Engineer: The target is an archaeal thioredoxin-like fold domain-containing protein: MRNKIKVFVKGCRTCEEVLEMLEIGKCSGCELIVLSEEEEIKKYNIKVFPTIIINDKIKIEGKPNFPLICSEELYRFLEKNYSIN

The starting nanobody, numbered sequentially rather than by an antibody scheme, is: QVQLVESGGGLVQPGGSLRLSCAASGFTIDNYRMAWFRQAPGKEREGVSWLRVKEDITTYVDSVKDRFTISRHNANNTVYLQMNMLKPEDTAIYYCAARDLARRRSYGIEQYYWGQGTQVTVSS

Predicted structure:
């Protein structure tokens, strides 16, 4: 799977934990984009840190209570439960 | 005792380069997540780059990607930040930070140990 994963961070403890989960769990070939600039935060209307946005379709606010280990099962779960629409 | 000492900061013109060093003592960096943070005047401290030393996994905030490179020299227990194509907005105090990947929070030790910082000023 090739996904574009945006993670919006500030210098918070939870931000560092989620970033670490993504560093370990993302598929090779997936793009991890770490964003902290106010322009991007406003553009995506981010209110909670950290926030993960995947392919502009999936939004996870805060630290998830499940593993972020890349798999087809994970993405089906996210599309069902965390879809923006 | 855990110590992180940054060096290599200074004044540089836009487009210039600097290499920051972070000498670690009191632990070996092998099992650590090493990081560089920066704090510009009037702004919150923000993450810049991260390195999981054992796995050799590097991560960069998008605003510095392709301009900055985090690296290490394990024999000298030192982490580096090579900063190229410097811009005035890169002006900040740069901090080295270290997080023990094997340790759970147990006794008031949080996520990171911090260095004292080194000033980087990008100005014409």
């Amino acid at each position: 799977m090739r996904n574009k994963i945006k993670v919006f961070v500030k210098g918070c403890r939870t931000c560092e934990e989620v970033l670490e989960m993504l560093e370990i769990g993302k598929c090779s070939g997936c793009e991890l984009i770490v964003l902290s600039e106010e322009e991007e935060i406003k553009k995506y209307n981010i209110k909670v840190f950290p926030t993960i946005i995947i392919n502009d379709k999936i939004k996870i606010e805060g630290k998830p209570n499940f593993p972020l280990i890349c798999s087809e099962e994970l993405y089906r779960f996210l599309e069902k439960n965390y879809s923006i629409n | 005792q855990v110590q992180l000492v940054e060096s290599g900061g200074g004044l540089v013109q836009p487009g210039g380069s600097l290499r920051l060093s972070c000498a670690a003592s009191g632990f070996t960096i092998d099992n650590y997540r090493m990081a560089w943070f920066r704090q510009a005047p009037g702004k919150e401290r923000e993450g810049v780059s991260w390195l999981r030393v054992k796995e050799d996994i590097t991560t960069y905030v998008d605003s510095v990607k392709d301009r900055f490179t985090i690296s290490r020299h394990n024999a000298n227990n030192t982490v580096y930040l090579q900063m190229n194509m410097l811009k005035p907005e890169d002006t900040a105090i740069y901090y080295c930070a270290a997080r023990d990947l094997a340790r759970r929070r147990s006794y008031g030790i949080e996520q990171y140990y911090w260095g004292q910082g080194t000033q980087v000023t990008v100005s014409s």

Where does it sit?

Analyst: On a helical face bearing the target's Arg13, Glu16, Glu20 and Glu23, and beside the strand containing its Val34. The binder's CDRs meet the helix, while its framework reaches the strand. Every structure and outcome here is a computer prediction of binding, not a measurement.

Engineer: What about glutamate 110 to glutamine, in CDR3? Glu110 forms a salt bridge with target Arg13.

Analyst: The mutant ranks better and becomes the parent. Gln110 only grazes Arg13, but binder Ile109 gains packing on target Glu17. Shedding a negative charge may suit this acidic face.

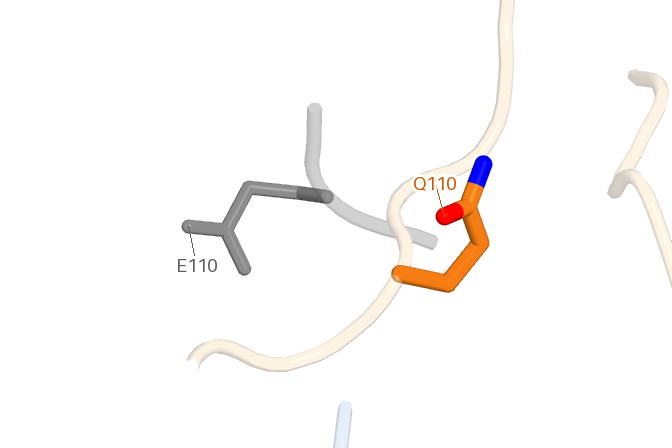
Glutamate 110 to glutamine, with no target residue near enough to draw; close-ups show old side chains gray, new ones orange and target residues blue. Each close-up shows one of several predicted models, with close polar atoms joined by dashes; only those that persist from model to model count as bonds in the text.

Engineer: Take arginine 52 to histidine, threonine 59 to tyrosine, arginine 104 to lysine and tyrosine 112 to histidine. Both arginines pair with target Glu20, while Thr59 and Tyr112 hydrogen-bond to target Glu23 and Glu16, respectively.

Analyst: This ranks far worse, with no reliable placement on the target. Several bonds to glutamates are disturbed together, so no single mutation can be blamed.

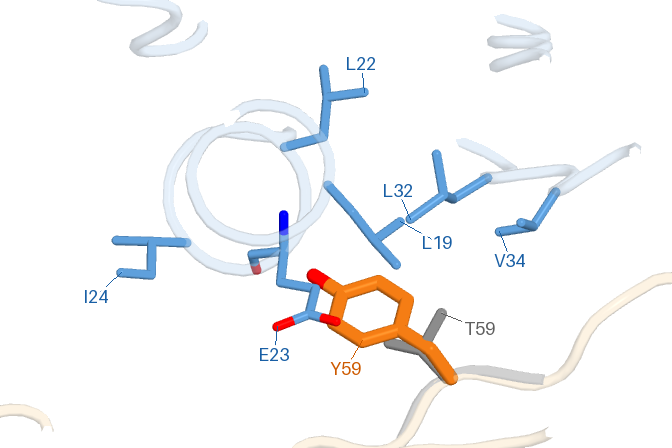
Threonine 59 to tyrosine, with target Leu19, Glu23 and Val34.

Engineer: And arginine 105 to tyrosine? This CDR3 arginine has no lasting target contact.

Analyst: It is predicted to be very harmful, leaving the binding mode uncertain. The contacts don't explain why.

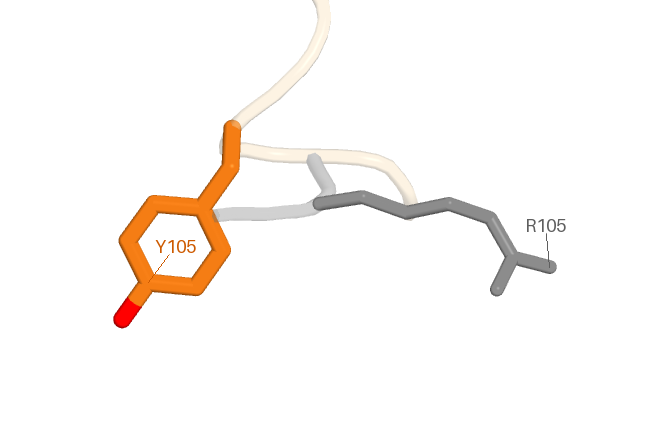
Arginine 105 to tyrosine, with no target residue within drawing range.

Engineer: Consider arginine 33 to leucine, arginine 99 to isoleucine, leucine 101 to tyrosine and tyrosine 112 to glutamate. CDR1's Arg33 bridges target Glu16 and Glu23, Arg99 pairs with Glu20, Leu101 grazes it, and Tyr112 bonds to Glu16.

Analyst: The mutant ranks far worse and finds no convincing position. Removing two positive charges and adding a negative one probably clashes with the target's acidity.

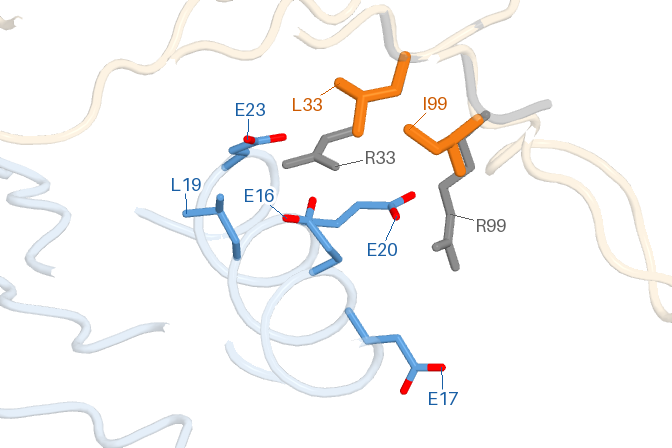
Arginine 33 to leucine and arginine 99 to isoleucine, with target Glu16, Glu20 and Glu23.

Engineer: How does glutamine 111 to phenylalanine fare? Gln111 just brushes target Arg13.

Analyst: It ranks much worse, and the pose becomes uncertain. A bulky nonpolar ring may fit poorly here, though so faint a contact explains little.

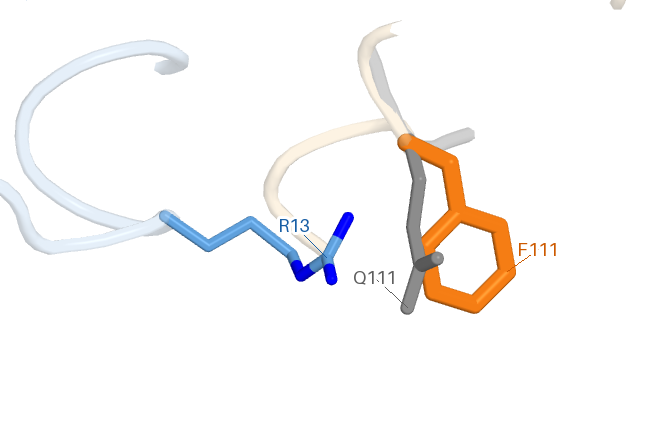
Glutamine 111 to phenylalanine, beside target Arg13.

Engineer: What of threonine 59 to isoleucine, in CDR2? Thr59 packs against target Glu23 and hydrogen-bonds to it.

Analyst: The prediction is strongly harmful, with no dependable pose. Isoleucine keeps the branched shape but lacks the hydroxyl, suggesting that the hydrogen bond matters.

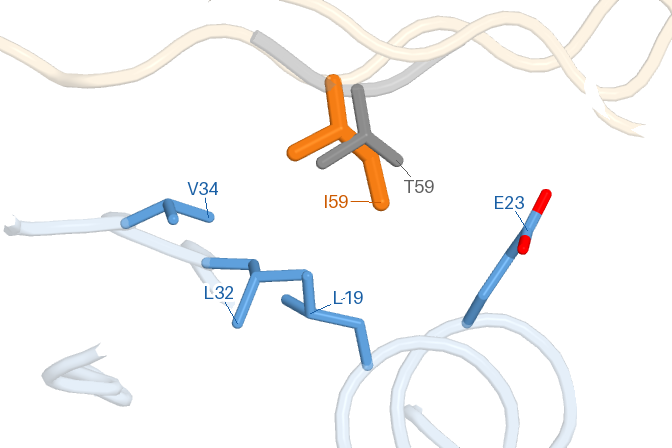
Threonine 59 to isoleucine, with target Leu19, Glu23, Leu32 and Val34.

Engineer: Now isoleucine 57 to methionine, arginine 103 to leucine, arginine 105 to tyrosine and glutamine 111 to aspartate. Ile57 grazes target Glu23, Gln111 grazes target Arg13, and neither arginine holds a contact.

Analyst: Together they rank better, giving the new parent. Met57 packs on Glu23 and Asp111 forms a salt bridge with Arg13, while Leu103 and Tyr105 make no steady contact. The new contacts plausibly help, though neither is isolated. Tyr105 was harmful alone, so its context evidently matters.

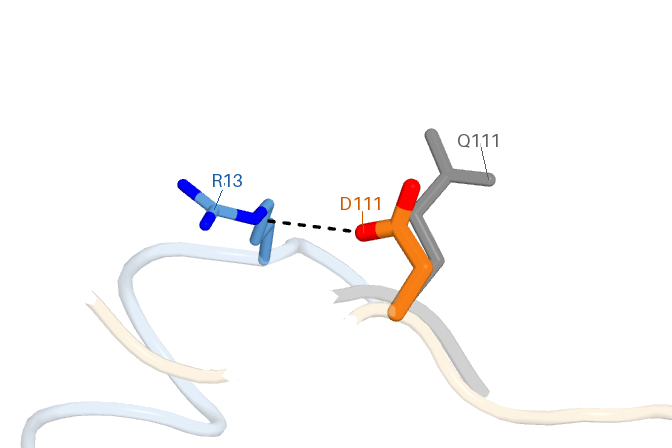
Glutamine 111 to aspartate, beside target Arg13.

Engineer: And leucine 101 to asparagine? Leu101, in CDR3, hardly reaches target Glu20.

Analyst: That ranks far below the parent, without a settled pose. The contacts offer no explanation; perhaps leucine supports the loop's shape.

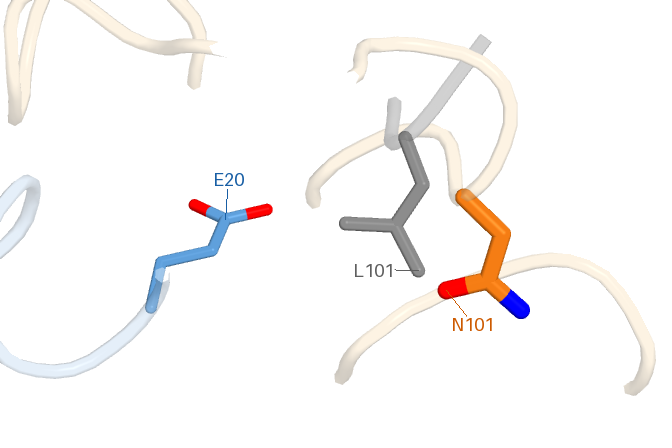
Leucine 101 to asparagine, near target Glu20.

Engineer: Suppose we combine tryptophan 50 to asparagine, arginine 52 to glycine, glycine 108 to arginine and isoleucine 109 to tyrosine. On the target, Trp50 touches Glu16, Leu19 and Val34; Arg52 touches Glu20 and Ile24; Gly108 skims Arg13 and Glu17; and Ile109 contacts Arg13, Glu16 and Glu17.

Analyst: The set is predicted to be very harmful, and no trustworthy complex emerges. Losing two large CDR2 side chains could account for it, but the CDR3 mutations may contribute.

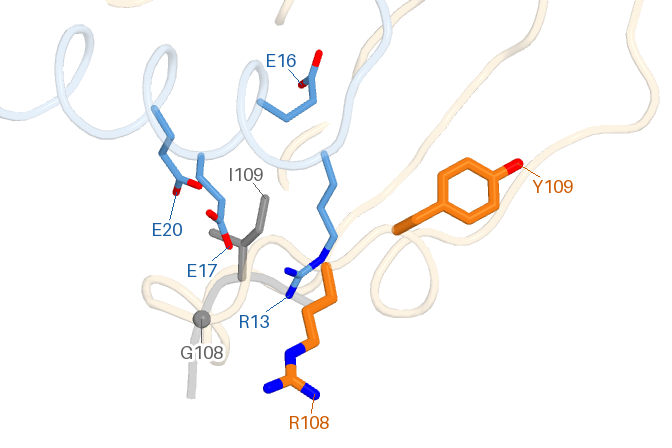
Isoleucine 109 to tyrosine and glycine 108 to arginine, with target Arg13, Glu16 and Glu17.

Engineer: What about arginine 52 to tyrosine, arginine 99 to leucine, glycine 108 to arginine and isoleucine 109 to threonine? Both original arginines pair with target Glu20, Gly108 skims target Arg13, and Ile109's backbone bonds to Arg13.

Analyst: Far worse is how this ranks, with its placement unresolved. Neither tyrosine nor leucine can form a salt bridge with Glu20, a likely part of the cost.

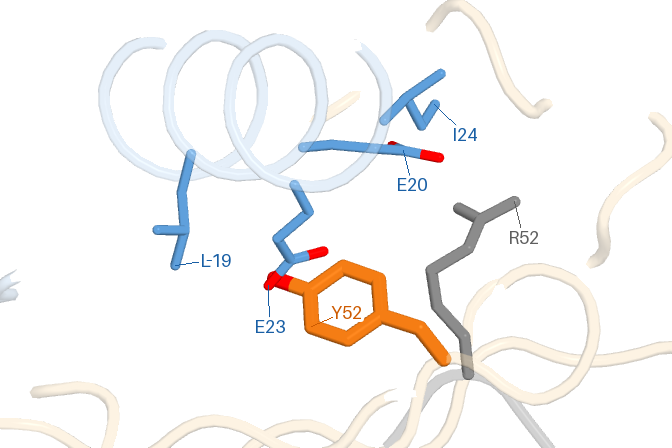
Arginine 52 to tyrosine, with target Glu20, Glu23 and Ile24.

Engineer: And arginine 52 to glycine alone? Besides pairing with target Glu20, Arg52 lies against target Ile24.

Analyst: Even alone it ranks far worse, with no credible pose. Glycine removes both charge and packing. Since mutants with ring side chains here also fare badly, bulk alone seems insufficient, though those carry other mutations.

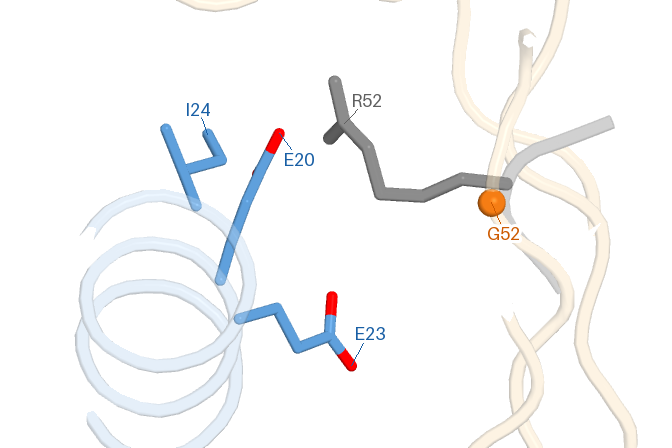
Arginine 52 to glycine, with target Glu20, Glu23 and Ile24.

Engineer: How about tryptophan 50 to isoleucine? Trp50 hydrogen-bonds to target Glu16 and covers target Leu19 and Val34.

Analyst: It is predicted to do great harm, and the docking is uncertain. Isoleucine is hydrophobic too, but lacks the broad ring and its NH donor, which probably both count.

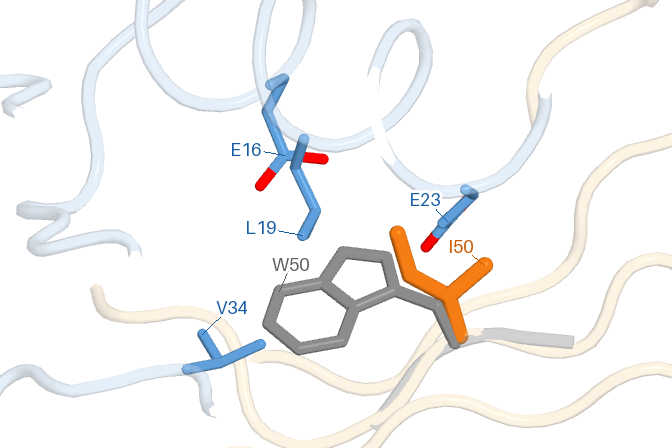
Tryptophan 50 to isoleucine, with target Glu16, Leu19 and Val34.

Engineer: Take isoleucine 109 to aspartate, glutamine 110 to glycine, aspartate 111 to phenylalanine and tyrosine 112 to aspartate. Ile109 and Tyr112 pack on target Glu16, Asp111 pairs with target Arg13, and Gln110 holds no contact.

Analyst: This mutant ranks much worse and lacks a reliable pose. It gives up the Arg13 salt bridge and puts two carboxylates near Glu16, where repulsion is likely.

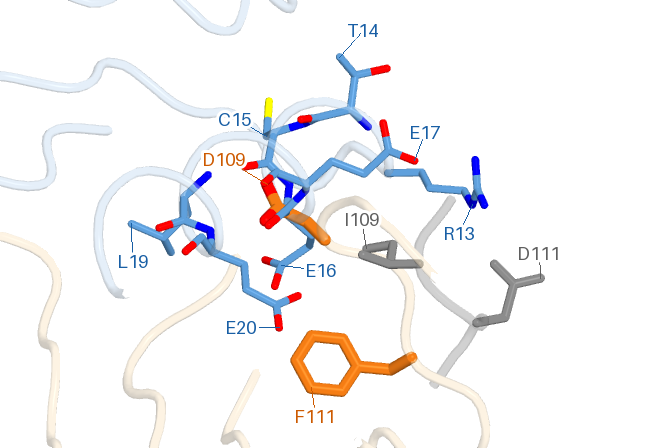
Isoleucine 109 to aspartate and aspartate 111 to phenylalanine, with target Arg13, Glu16 and Glu17.

Engineer: Then arginine 52 to phenylalanine, methionine 57 to valine, leucine 101 to isoleucine and isoleucine 109 to aspartate? On the target, Arg52 pairs with Glu20, Leu101 grazes it, Met57 rests on Glu23, and Ile109 on Glu16 and Glu17.

Analyst: The combination is predicted to be very harmful, with no clear binding mode. A lost arginine and an added acid plausibly both hurt among these glutamates.

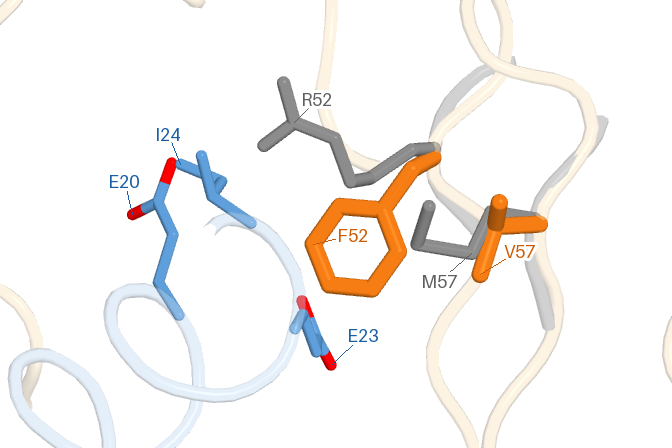
Arginine 52 to phenylalanine and methionine 57 to valine, with target Glu20, Glu23 and Ile24.

Engineer: What does tyrosine 107 to aspartate do? Tyr107, in CDR3, makes no persistent target contact.

Analyst: It ranks better and is carried forward as the parent. Asp107 only brushes target Arg13, but contacts shift elsewhere. The binder's Arg33 gains a salt bridge to target Glu20 as Arg52 and Arg104 lose theirs; Trp50 gains packing on target Glu16, and Ile109 loses its backbone bond to Arg13. Attraction to Arg13 may help reseat the loop.

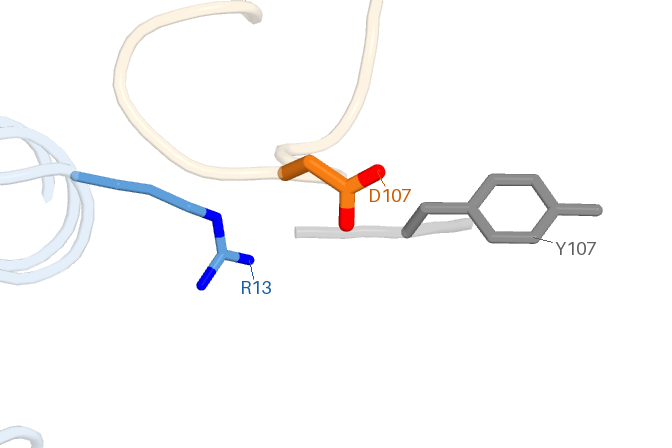
Tyrosine 107 to aspartate, near target Arg13.

Engineer: And next door, glycine 108 to serine? Gly108 lightly touches target Arg13.

Analyst: The mutant ranks worse. Ser108 skims target Arg13 and Glu17. Binder Ile109 regains its backbone bond, Arg52 switches from target Glu23 back to Glu20, and Arg33 loses Glu20. This partly reverses the previous rearrangement, so glycine's flexibility may favor the parent's fit.

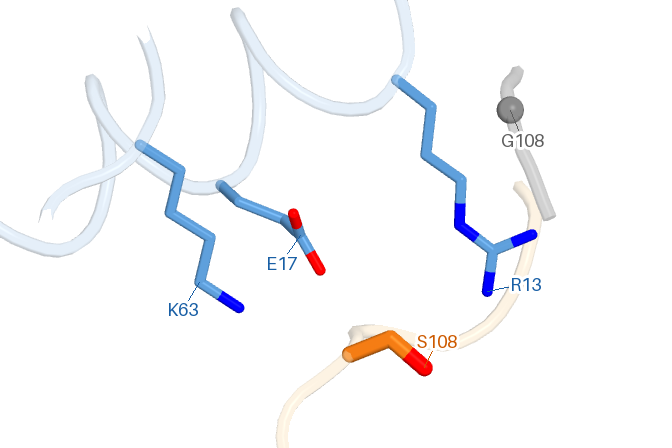
Glycine 108 to serine, with target Arg13, Glu17 and Lys63.

Engineer: What about tyrosine 112 to histidine by itself? Tyr112 packs on target Glu16 and hydrogen-bonds to it.

Analyst: It ranks far worse. His112 keeps no steady contact, binder Tyr105 loses the packing it has in the parent against target Arg13, and Arg52 again trades target Glu23 for Glu20. Histidine is probably too short to replace tyrosine's hydroxyl.

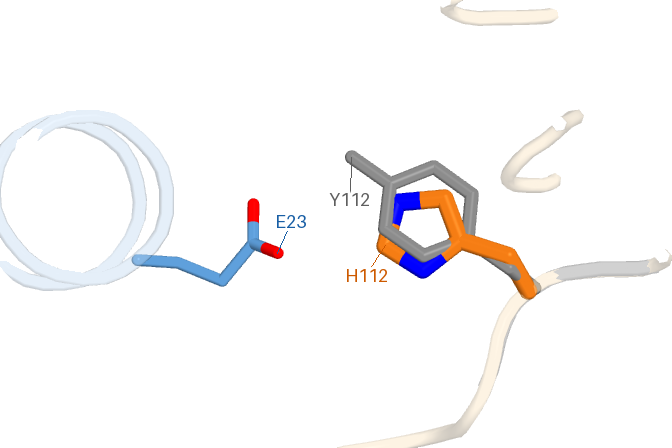
Tyrosine 112 to histidine, with target Glu23.

Engineer: And tryptophan 50 to lysine? Trp50 now packs on target Glu16, Leu19 and Val34, still bonding to Glu16.

Analyst: Great harm is predicted, and no firm pose remains. Lysine could pair with Glu16 but, like isoleucine, probably cannot cover the hydrophobic patch as tryptophan does.

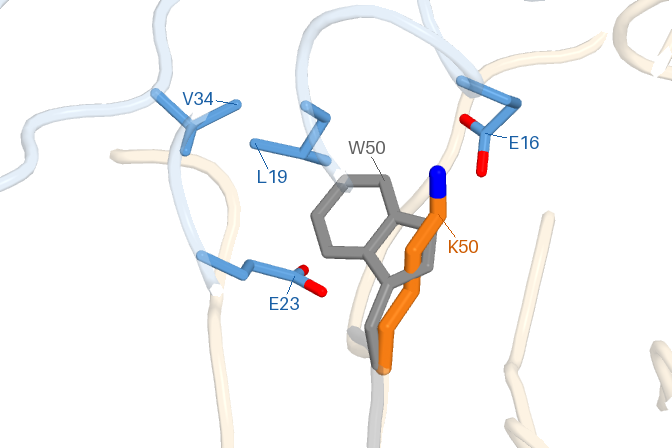
Tryptophan 50 to lysine, with target Glu16, Leu19 and Val34.

Engineer: Consider arginine 52 to tyrosine, tyrosine 105 to asparagine, serine 106 to glutamine and aspartate 111 to arginine. Arg52 pairs with target Glu23, Tyr105 now lies across target Arg13, Glu16, Glu17 and Glu20, and Ser106's backbone and Asp111 both hold Arg13.

Analyst: They rank far worse, leaving the placement in doubt. Lost packing, lost salt bridges and an arginine facing Arg13 could all contribute.

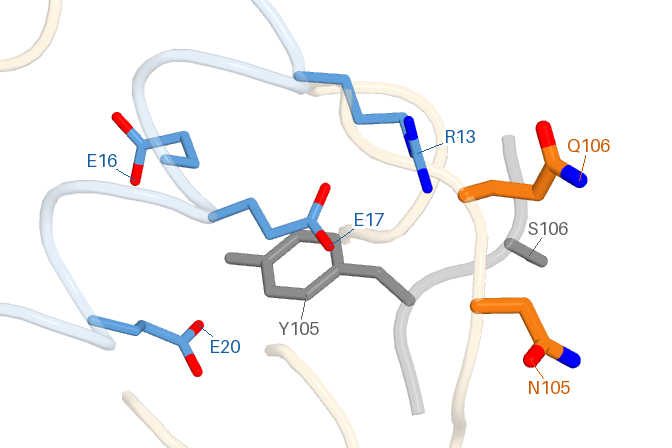
Tyrosine 105 to asparagine and serine 106 to glutamine, with target Arg13, Glu16, Glu17 and Glu20.

Engineer: Which design comes out best overall?

Analyst: The parent carrying Met57, Leu103, Tyr105, Asp107, Gln110 and Asp111. It ranks far better than the start, with a confidently predicted interface: QVQLVESGGGLVQPGGSLRLSCAASGFTIDNYRMAWFRQAPGKEREGVSWLRVKEDMTTYVDSVKDRFTISRHNANNTVYLQMNMLKPEDTAIYYCAARDLALRYSDGIQDYYWGQGTQVTVSS

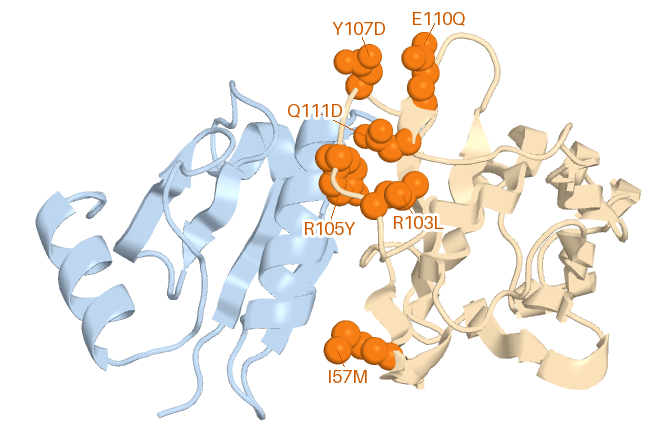
The final complex, with the target pale blue, the binder pale orange and side chains that differ from the start as orange spheres.

Engineer: So what does this target want from a binder?

Analyst: The predictions favor arginines at binder positions 33, 52 and 99 facing target Glu16, Glu20 and Glu23, with hydrogen-bond donors alongside: Trp50 and Tyr112 for Glu16, and Thr59 for Glu23. Trp50 also covers target Leu19 and Val34. Acidic residues suit positions 107 and 111, near target Arg13, and Tyr105 packs across the helix in this background. The framework's Val61, Asp62 and Ser63 meet the target's strand and following loop, though no mutant probes them.

The predictions argue against removing those donors, stripping the arginines that face the glutamates, or placing acids against target Glu16. They also favor keeping binder Leu101 and Gly108, which matter despite scarcely touching the target.